# A helical minibinder against ribosomal protein uS11c

The starting design was an 83-residue minibinder that laid two helices against uS11c, a protein of the small ribosomal subunit in land plant chloroplasts. All structures and outcomes described here were computed, and none came from a binding measurement.

Target sequence: MAKLIKKISLRKGKRRIPKGVIHIQASFNNTIVTVTDIRGQVVFWSSAGACGFKGAKKSTPFAAQTAAENAIRVLIDQGMKQAEVMISGPGPGRDTALRAIRRSGVILNFVRDVTPMPHNGCRPPKKRRV

Starting design: HDEEEEEEEEELEYELRRLRRVLKALMRTLKRAIAAANAGDGDDDGDDIREIAEELRQMLRFFMRQYLWALRQLRRIRRRRRQ

Predicted starting complex, target first:
């Protein structure tokens, strides 16, 4: 799985990415962690499915932690020091993926909840890591 | 206040540019996954590639919702500032 993701990836060549954006999509049955640079170029993504978890195991907090740790490993190899986090969805991996990213040593400039709110489309507040 | 709305508008414009680039990259990656799945046999690699394509579709839906929400907010701010 992970080898195939690299095979079809759009990222060409290696470069250092000192600041980027981490997108966490925490759905009920899967957690996907997508890493981009600040301009939106996709660097890497990982998911519970890509880590080998199948069926109901994909929806576990442990699967989400594993997906986040894989993405963090790639980020650190790319030299990332700072990140913004965009988190969405109420899934069971939401908090565990975020905790794994907080533990990684990457400085989180802020965390924003971007879950779509159909009734009340208020702008999410910026939150800074203390 | 007019300064706060100008800042919000600029942030939304920046966010929309970033989201358009993410969507474009994911659509190219999805095309590659579909082509790889169609070229492969029905072995284990073919099943894995189809699962990757489904995850890319989920990612595209997620980022499209963010993009459309941000676009609606930008339109709301621009309407208020014209009044």
């Amino acid at each position: 799985m992970a080898k195939l993701i690299k095979k079809i990836s759009l990222r060409k060549g290696k470069r250092r990415i000192p600041k980027g954006v981490i997108h966490i999509q925490a759905s009920f049955n899967n957690t996907i962690v997508t890493v981009t640079d600040i301009r939106g170029q996709v660097v890497f993504w990982s998911s519970a499915g890509a880590c080998g978890f199948k069926g109901a195991k994909k929806s576990t907090p442990f699967a989400a932690q594993t997906a986040a740790e894989n993405a963090i490993r790639v980020l650190i190899d790319q030299g990332m020091k700072q990140a913004e986090v965009m988190i969405s969805g109420p899934g069971p991996g939401r908090d565990t993926a975020l905790r794994a990213i907080r533990r990684s040593g990457v400085i989180l400039n802020f965390v924003r909840d971007v879950t779509p709110m159909p009734h009340n489309g208020c702008r999410p507040p910026k939150k800074r890591r203390v | 206040h007019d300064e706060e709305e100008e800042e919000e508008e600029e942030e939304l414009e920046y966010e929309l540019r970033r989201l358009r680039r993410v969507l474009k990259a994911l659509m190219r990656t999805l095309k590659r996954a579909i082509a790889a799945a169609n070229a492969g046999d029905g072995d284990d690699d073919g099943d894995d590639i189809r699962e990757i394509a489904e995850e890319l579709r989920q990612m595209l839906r997620f980022f499209m919702r963010q993009y459309l929400w941000a676009l609606r907010q930008l339109r709301r701010i621009r309407r208020r500032r014209r009044q």

Binder helix 1 ran along the target's Ile38 to Val42 loop. Helix 2 crossed the strands bearing target His23, Ile32, Thr34 and Trp45, and both helices touched the target's N-terminal helix. This design served as the current lead until a candidate improved on it.

## The strand face and the neighbouring loop

Candidate 1 combined R21N and M59L and came out behind the start in the prediction. On helix 1, Asn21 kept the arginine's hydrogen bond to the backbone of target Arg39 and its contact with Gly40, but no longer packed against Arg39. On helix 2, Met59 had rested on target Ile32, Thr34 and Trp45, whereas leucine missed Thr34. The pair alone could not show which loss mattered.

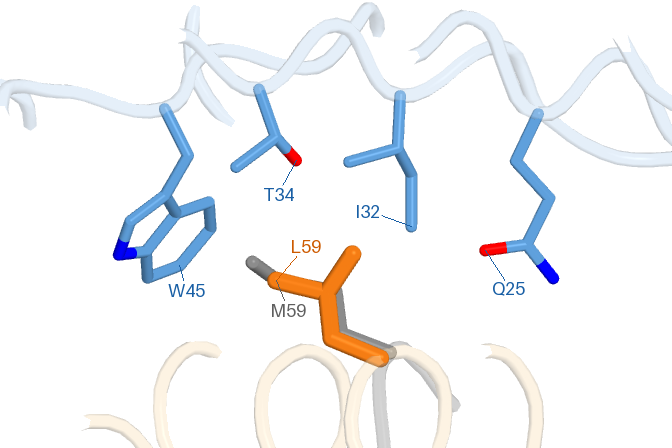
M59L beside target Ile32, Thr34 and Trp45, with the old side chain gray, the new one orange and target residues blue. Here and below, any dashes link polar atoms that lie close in one sampled model; only those that persist from model to model count as bonds in the text.

Candidate 2, E8V with E55A, was predicted to be severely damaging. Binder Glu8 had formed a salt bridge with target Arg123, and binder Glu55 had hydrogen-bonded to target Asn30 and Ser47. Neither nonpolar replacement could supply such bonds, but the complex was too uncertain for new contacts to be read.

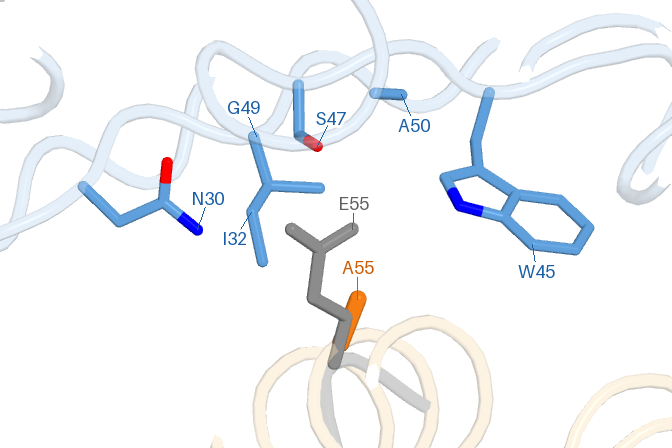
E55A, laid onto the earlier design's pose, near target Asn30, Trp45 and Ser47.

Candidate 3 carried M59L alone and fell behind in the prediction. Leucine again held target Ile32 and Trp45 without reaching Thr34, and binder Phe63 lost Thr34 as well. This substitution was thus enough to do harm, probably because a shorter, branched side chain could not spread across the strands like flexible methionine.

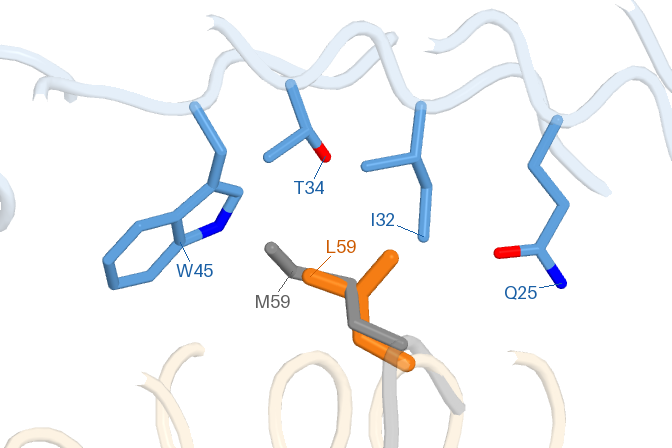
M59L among target Gln25, Ile32, Thr34 and Trp45.

With L26R and Q73L, candidate 4 came out far behind in the prediction. Binder Leu26 had leaned on target Val42, while Gln73 on helix 2 had only grazed target Gly121. No reliable placement emerged for the variant. A charge at the hydrophobic Val42 contact was a plausible cause, though it was not tested separately.

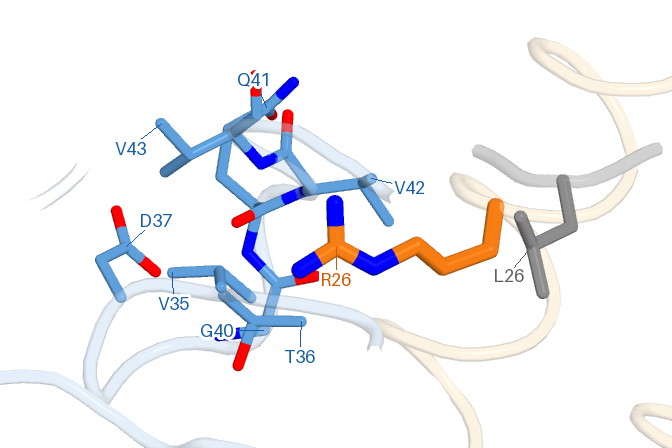
L26R, overlaid on the earlier design's pose, beside target Gly40, Gln41 and Val42.

Candidate 5 paired Y14E with E55K, and the predicted damage was large. On helix 1, Tyr14 had hydrogen-bonded to the backbone of target Ile38. On helix 2, lysine reversed the charge facing target Asn30 and Ser47 and could not accept hydrogen bonds as glutamate could. Either change might have contributed, and the binder could not be placed with confidence.

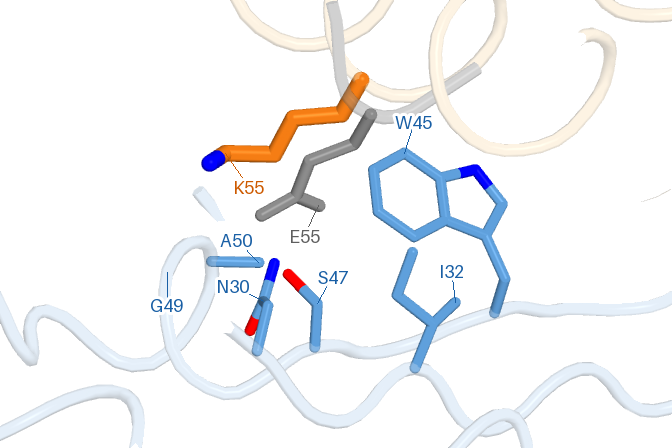
E55K near target Asn30, Trp45 and Ser47.

Candidate 6, V22K, was predicted to be damaging. Binder Val22 had touched only target Gly40. Lysine added a backbone-to-backbone hydrogen bond there, bonded to target His23 and reached Thr36 and Val42. However, binder Tyr14, Arg18 and Thr29 each lost a contact, suggesting that the long side chain fitted at the expense of the rest of helix 1.

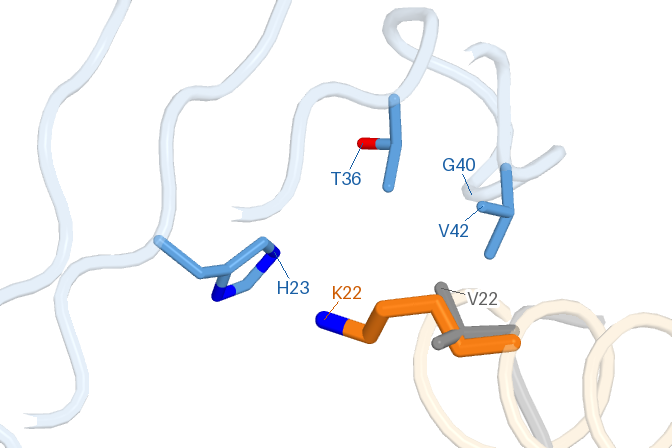
V22K with target His23, Thr36, Gly40 and Val42.

## Helix 1 and the surroundings of target Trp45

In candidate 7, E8D was predicted to be tolerated, with no real change, and was not retained. The shorter aspartate lost the salt bridge to target Arg123 and found no lasting partner. That bridge, near the binder's N terminus, apparently contributed little.

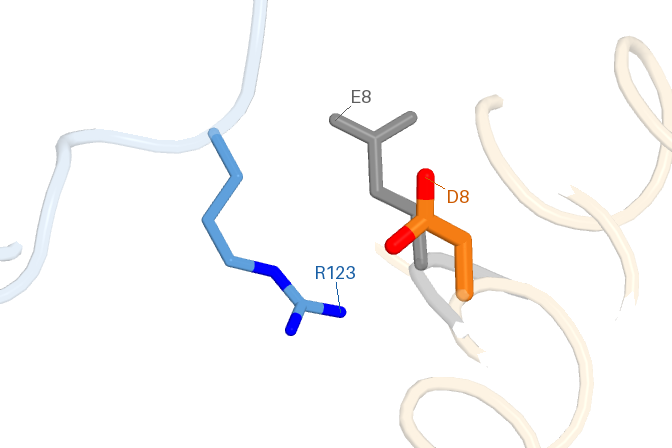
E8D and target Arg123.

Candidate 8 introduced R21Y and L56E and landed far behind in the prediction. Binder Arg21 had lain along target Arg39 and Gly40, and binder Leu56 against target Trp45. A carboxylate would be a poor replacement for leucine against an aromatic ring, but without a dependable model of the complex, the tyrosine could not be cleared of blame.

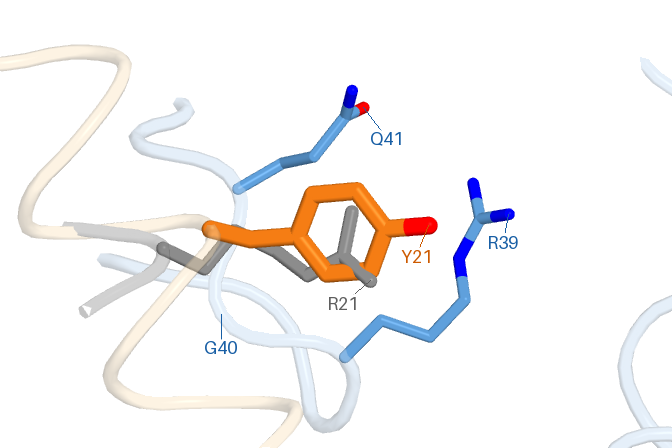
R21Y beside target Arg39, Gly40 and Gln41.

Candidate 9, T29Q, came out far ahead in the prediction and became the current lead. On helix 1, threonine had packed against target Ile8, Leu10 and Trp45. Glutamine lay against Ile8 and Ser9 and hydrogen-bonded to Trp45, while nearby binder Arg32 gained packing and a backbone hydrogen bond at target Ile8. The longer amide seemed to tie the target's N-terminal helix to its strand face, outweighing losses such as the salt bridge from binder Arg18 to target Glu84.

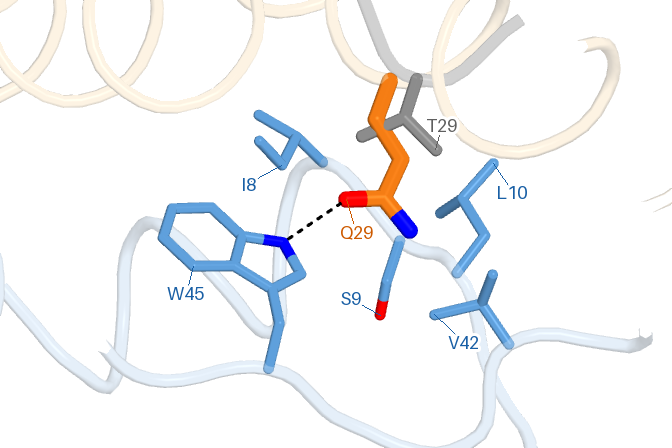
T29Q among target Ile8, Ser9, Leu10 and Trp45.

## Helix 2 across the strands

Candidate 10 added E55T to the current lead and was predicted to be strongly damaging. Binder Glu55 had bonded to target Asn30 and Ser47 and rested on Trp45. With threonine the binder shifted, bringing this position against target His23 and Thr34, and helix 1 lost contacts with target Val21, Ile38 and Arg39. Glutamate's reach and hydrogen-bond acceptors probably held the binder in register, consistent with the earlier pairs containing alanine or lysine here.

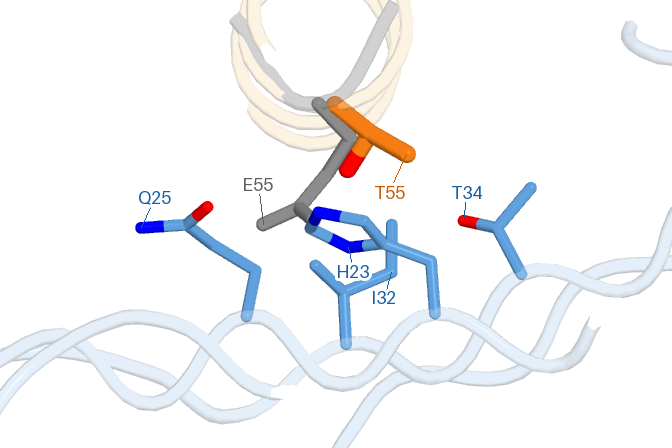
E55T, with the old binder laid onto the new pose, near target His23, Gln25, Ile32 and Thr34.

E51G left candidate 11 about level with the current lead in the prediction and was not carried forward. Binder Glu51 had touched target Met1 and formed a salt bridge with Lys54, whereas glycine made no persistent contact. The bridge from binder Arg18 to target Glu84 returned, so the loss may have been either minor or offset.

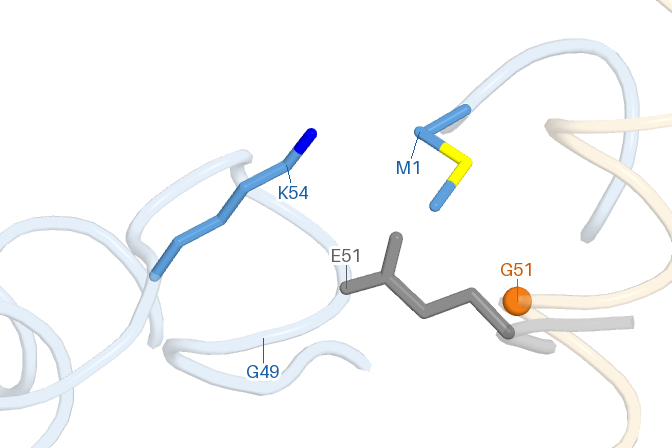
E51G near target Met1, Gly49 and Lys54.

Candidate 12, M59Y with F62S, trailed by a wide margin in the prediction. A rigid ring replaced the methionine lying over target Ile32, Thr34 and Trp45, and a small serine replaced the phenylalanine against target Gln25. Crowding at one site and lost packing at the other were both possible, but no trustworthy arrangement was available to distinguish them.

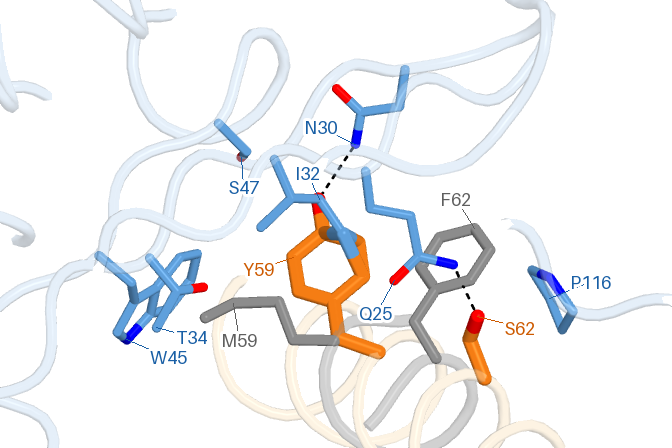
M59Y and F62S with target Gln25, Ile32, Thr34 and Trp45.

## Helix 1 at the loop and the charged edge

Candidate 13 combined V22T and A25S, was predicted to be advantageous, and became the current lead, with T29Q retained. Binder Val22 and Ala25 had simply rested on target Gly40 and Val42. Thr22 now bonded to the Gly40 backbone through both its side chain and its own backbone. Ser25 kept the Val42 packing and added hydrogen bonds to target Gln41 and the Val42 backbone. Small hydroxyls appeared to satisfy the loop's polar groups without the bulk of the lysine tried earlier, although their separate contributions remained unknown.

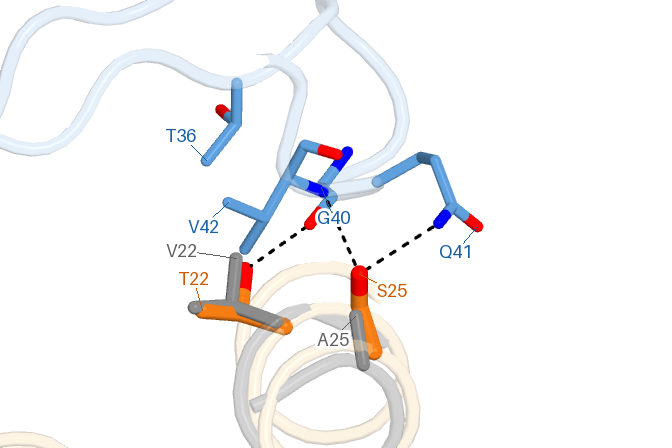
V22T and A25S beside target Gly40, Gln41 and Val42.

For candidate 14, E11K was predicted to be tolerated but brought no clear gain, so it was not kept. Binder Glu11 had formed salt bridges with target Arg112 and Lys126, and lysine had no stable partner. The indifference to a charge reversal suggested that this basic edge carried little of the interface.

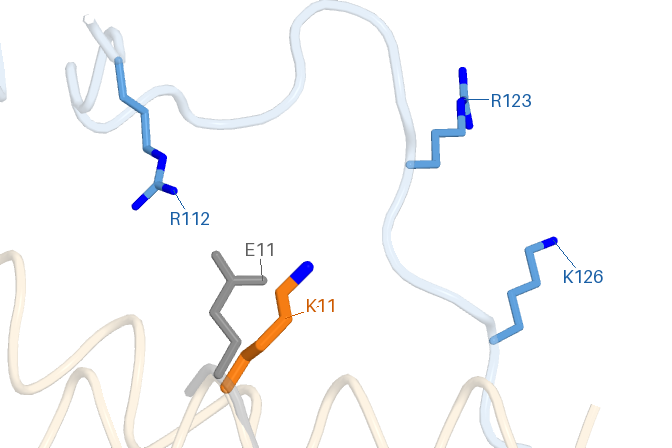
E11K with target Arg112, Arg123 and Lys126.

## Around target His23 and Gln25

Candidate 15, Q58T with F63L, came out behind in the prediction. On helix 2, Gln58 had packed against target Ile32 and Phe63 against target His23. Both smaller replacements only brushed the strands, and binder Gln66 lost its hydrogen bond to the backbone of target Val114. Thinner coverage of this face was a likely explanation, attributable to neither substitution alone.

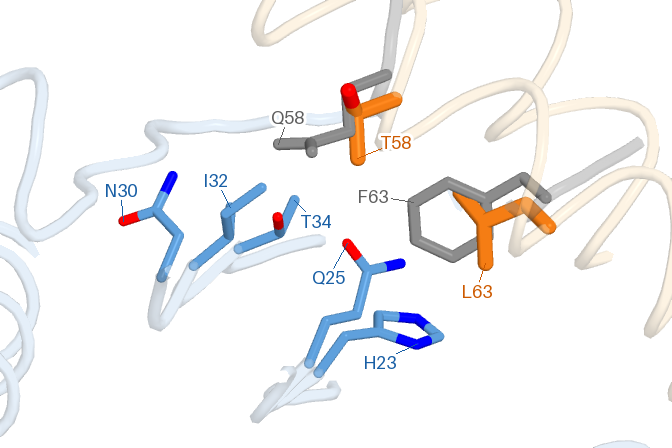
F63L and Q58T near target His23, Gln25 and Ile32.

Candidate 16, I49L with F62N, came out ahead in the prediction, and both substitutions were kept. Binder Ile49 had scarcely reached Leu4 on the target's N-terminal helix, whereas leucine settled against it. Binder Phe62 had contacted target Gln25 and Ser88; asparagine gave up Ser88 but stayed against Gln25 and hydrogen-bonded to it. Better hydrophobic fit, the pairing of two amides, or both could have produced the gain.

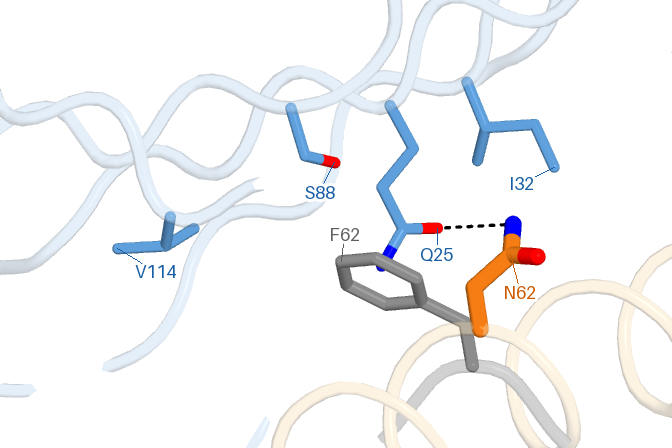
F62N with target Gln25, Ile32, Ser88 and Val114.

## The whole interface

Candidate 16 was the best design overall, carrying V22T, A25S, T29Q, I49L and F62N. It came out far ahead of the start in the prediction, with a confidently modelled interface.

Final design: HDEEEEEEEEELEYELRRLRRTLKSLMRQLKRAIAAANAGDGDDDGDDLREIAEELRQMLRNFMRQYLWALRQLRRIRRRRRQ

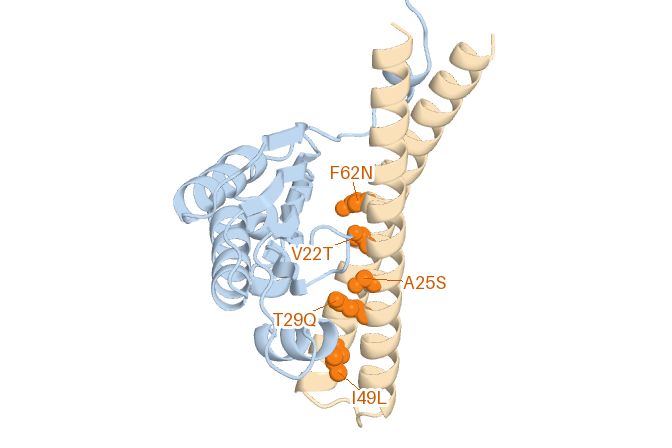
The whole final complex, with the target pale blue, the binder pale orange and side chains that differ from the start as orange spheres.

On binder helix 1, the predictions favored glutamine at position 29, reaching target Ile8 and Trp45, which was the only gain traced to a single substitution. They also favored small hydroxyl side chains at 22 and 25, taken together, along the target's Gly40 to Val42 loop. On helix 2, they favored glutamate at 55 for target Asn30 and Ser47, and flexible methionine at 59 across target Ile32, Thr34 and Trp45. Leucine at 49 and asparagine at 62 were favored as a pair. Support for keeping binder Tyr14, Arg21, Leu26, Leu56, Gln58 and Phe63 was less direct, coming only from paired substitutions.

The predictions argued against lysine at binder position 22, a short side chain at 55 and leucine at 59, and more tentatively against charges at 26 and 56 or smaller residues at 58 and 63. Salt bridges from positions 8, 11 and 51 were individually dispensable. Overall, they favored a binder that preserved its hydrophobic contacts with target Val42 and the strand face, and surrounded them with polar side chains of the right length to form hydrogen bonds.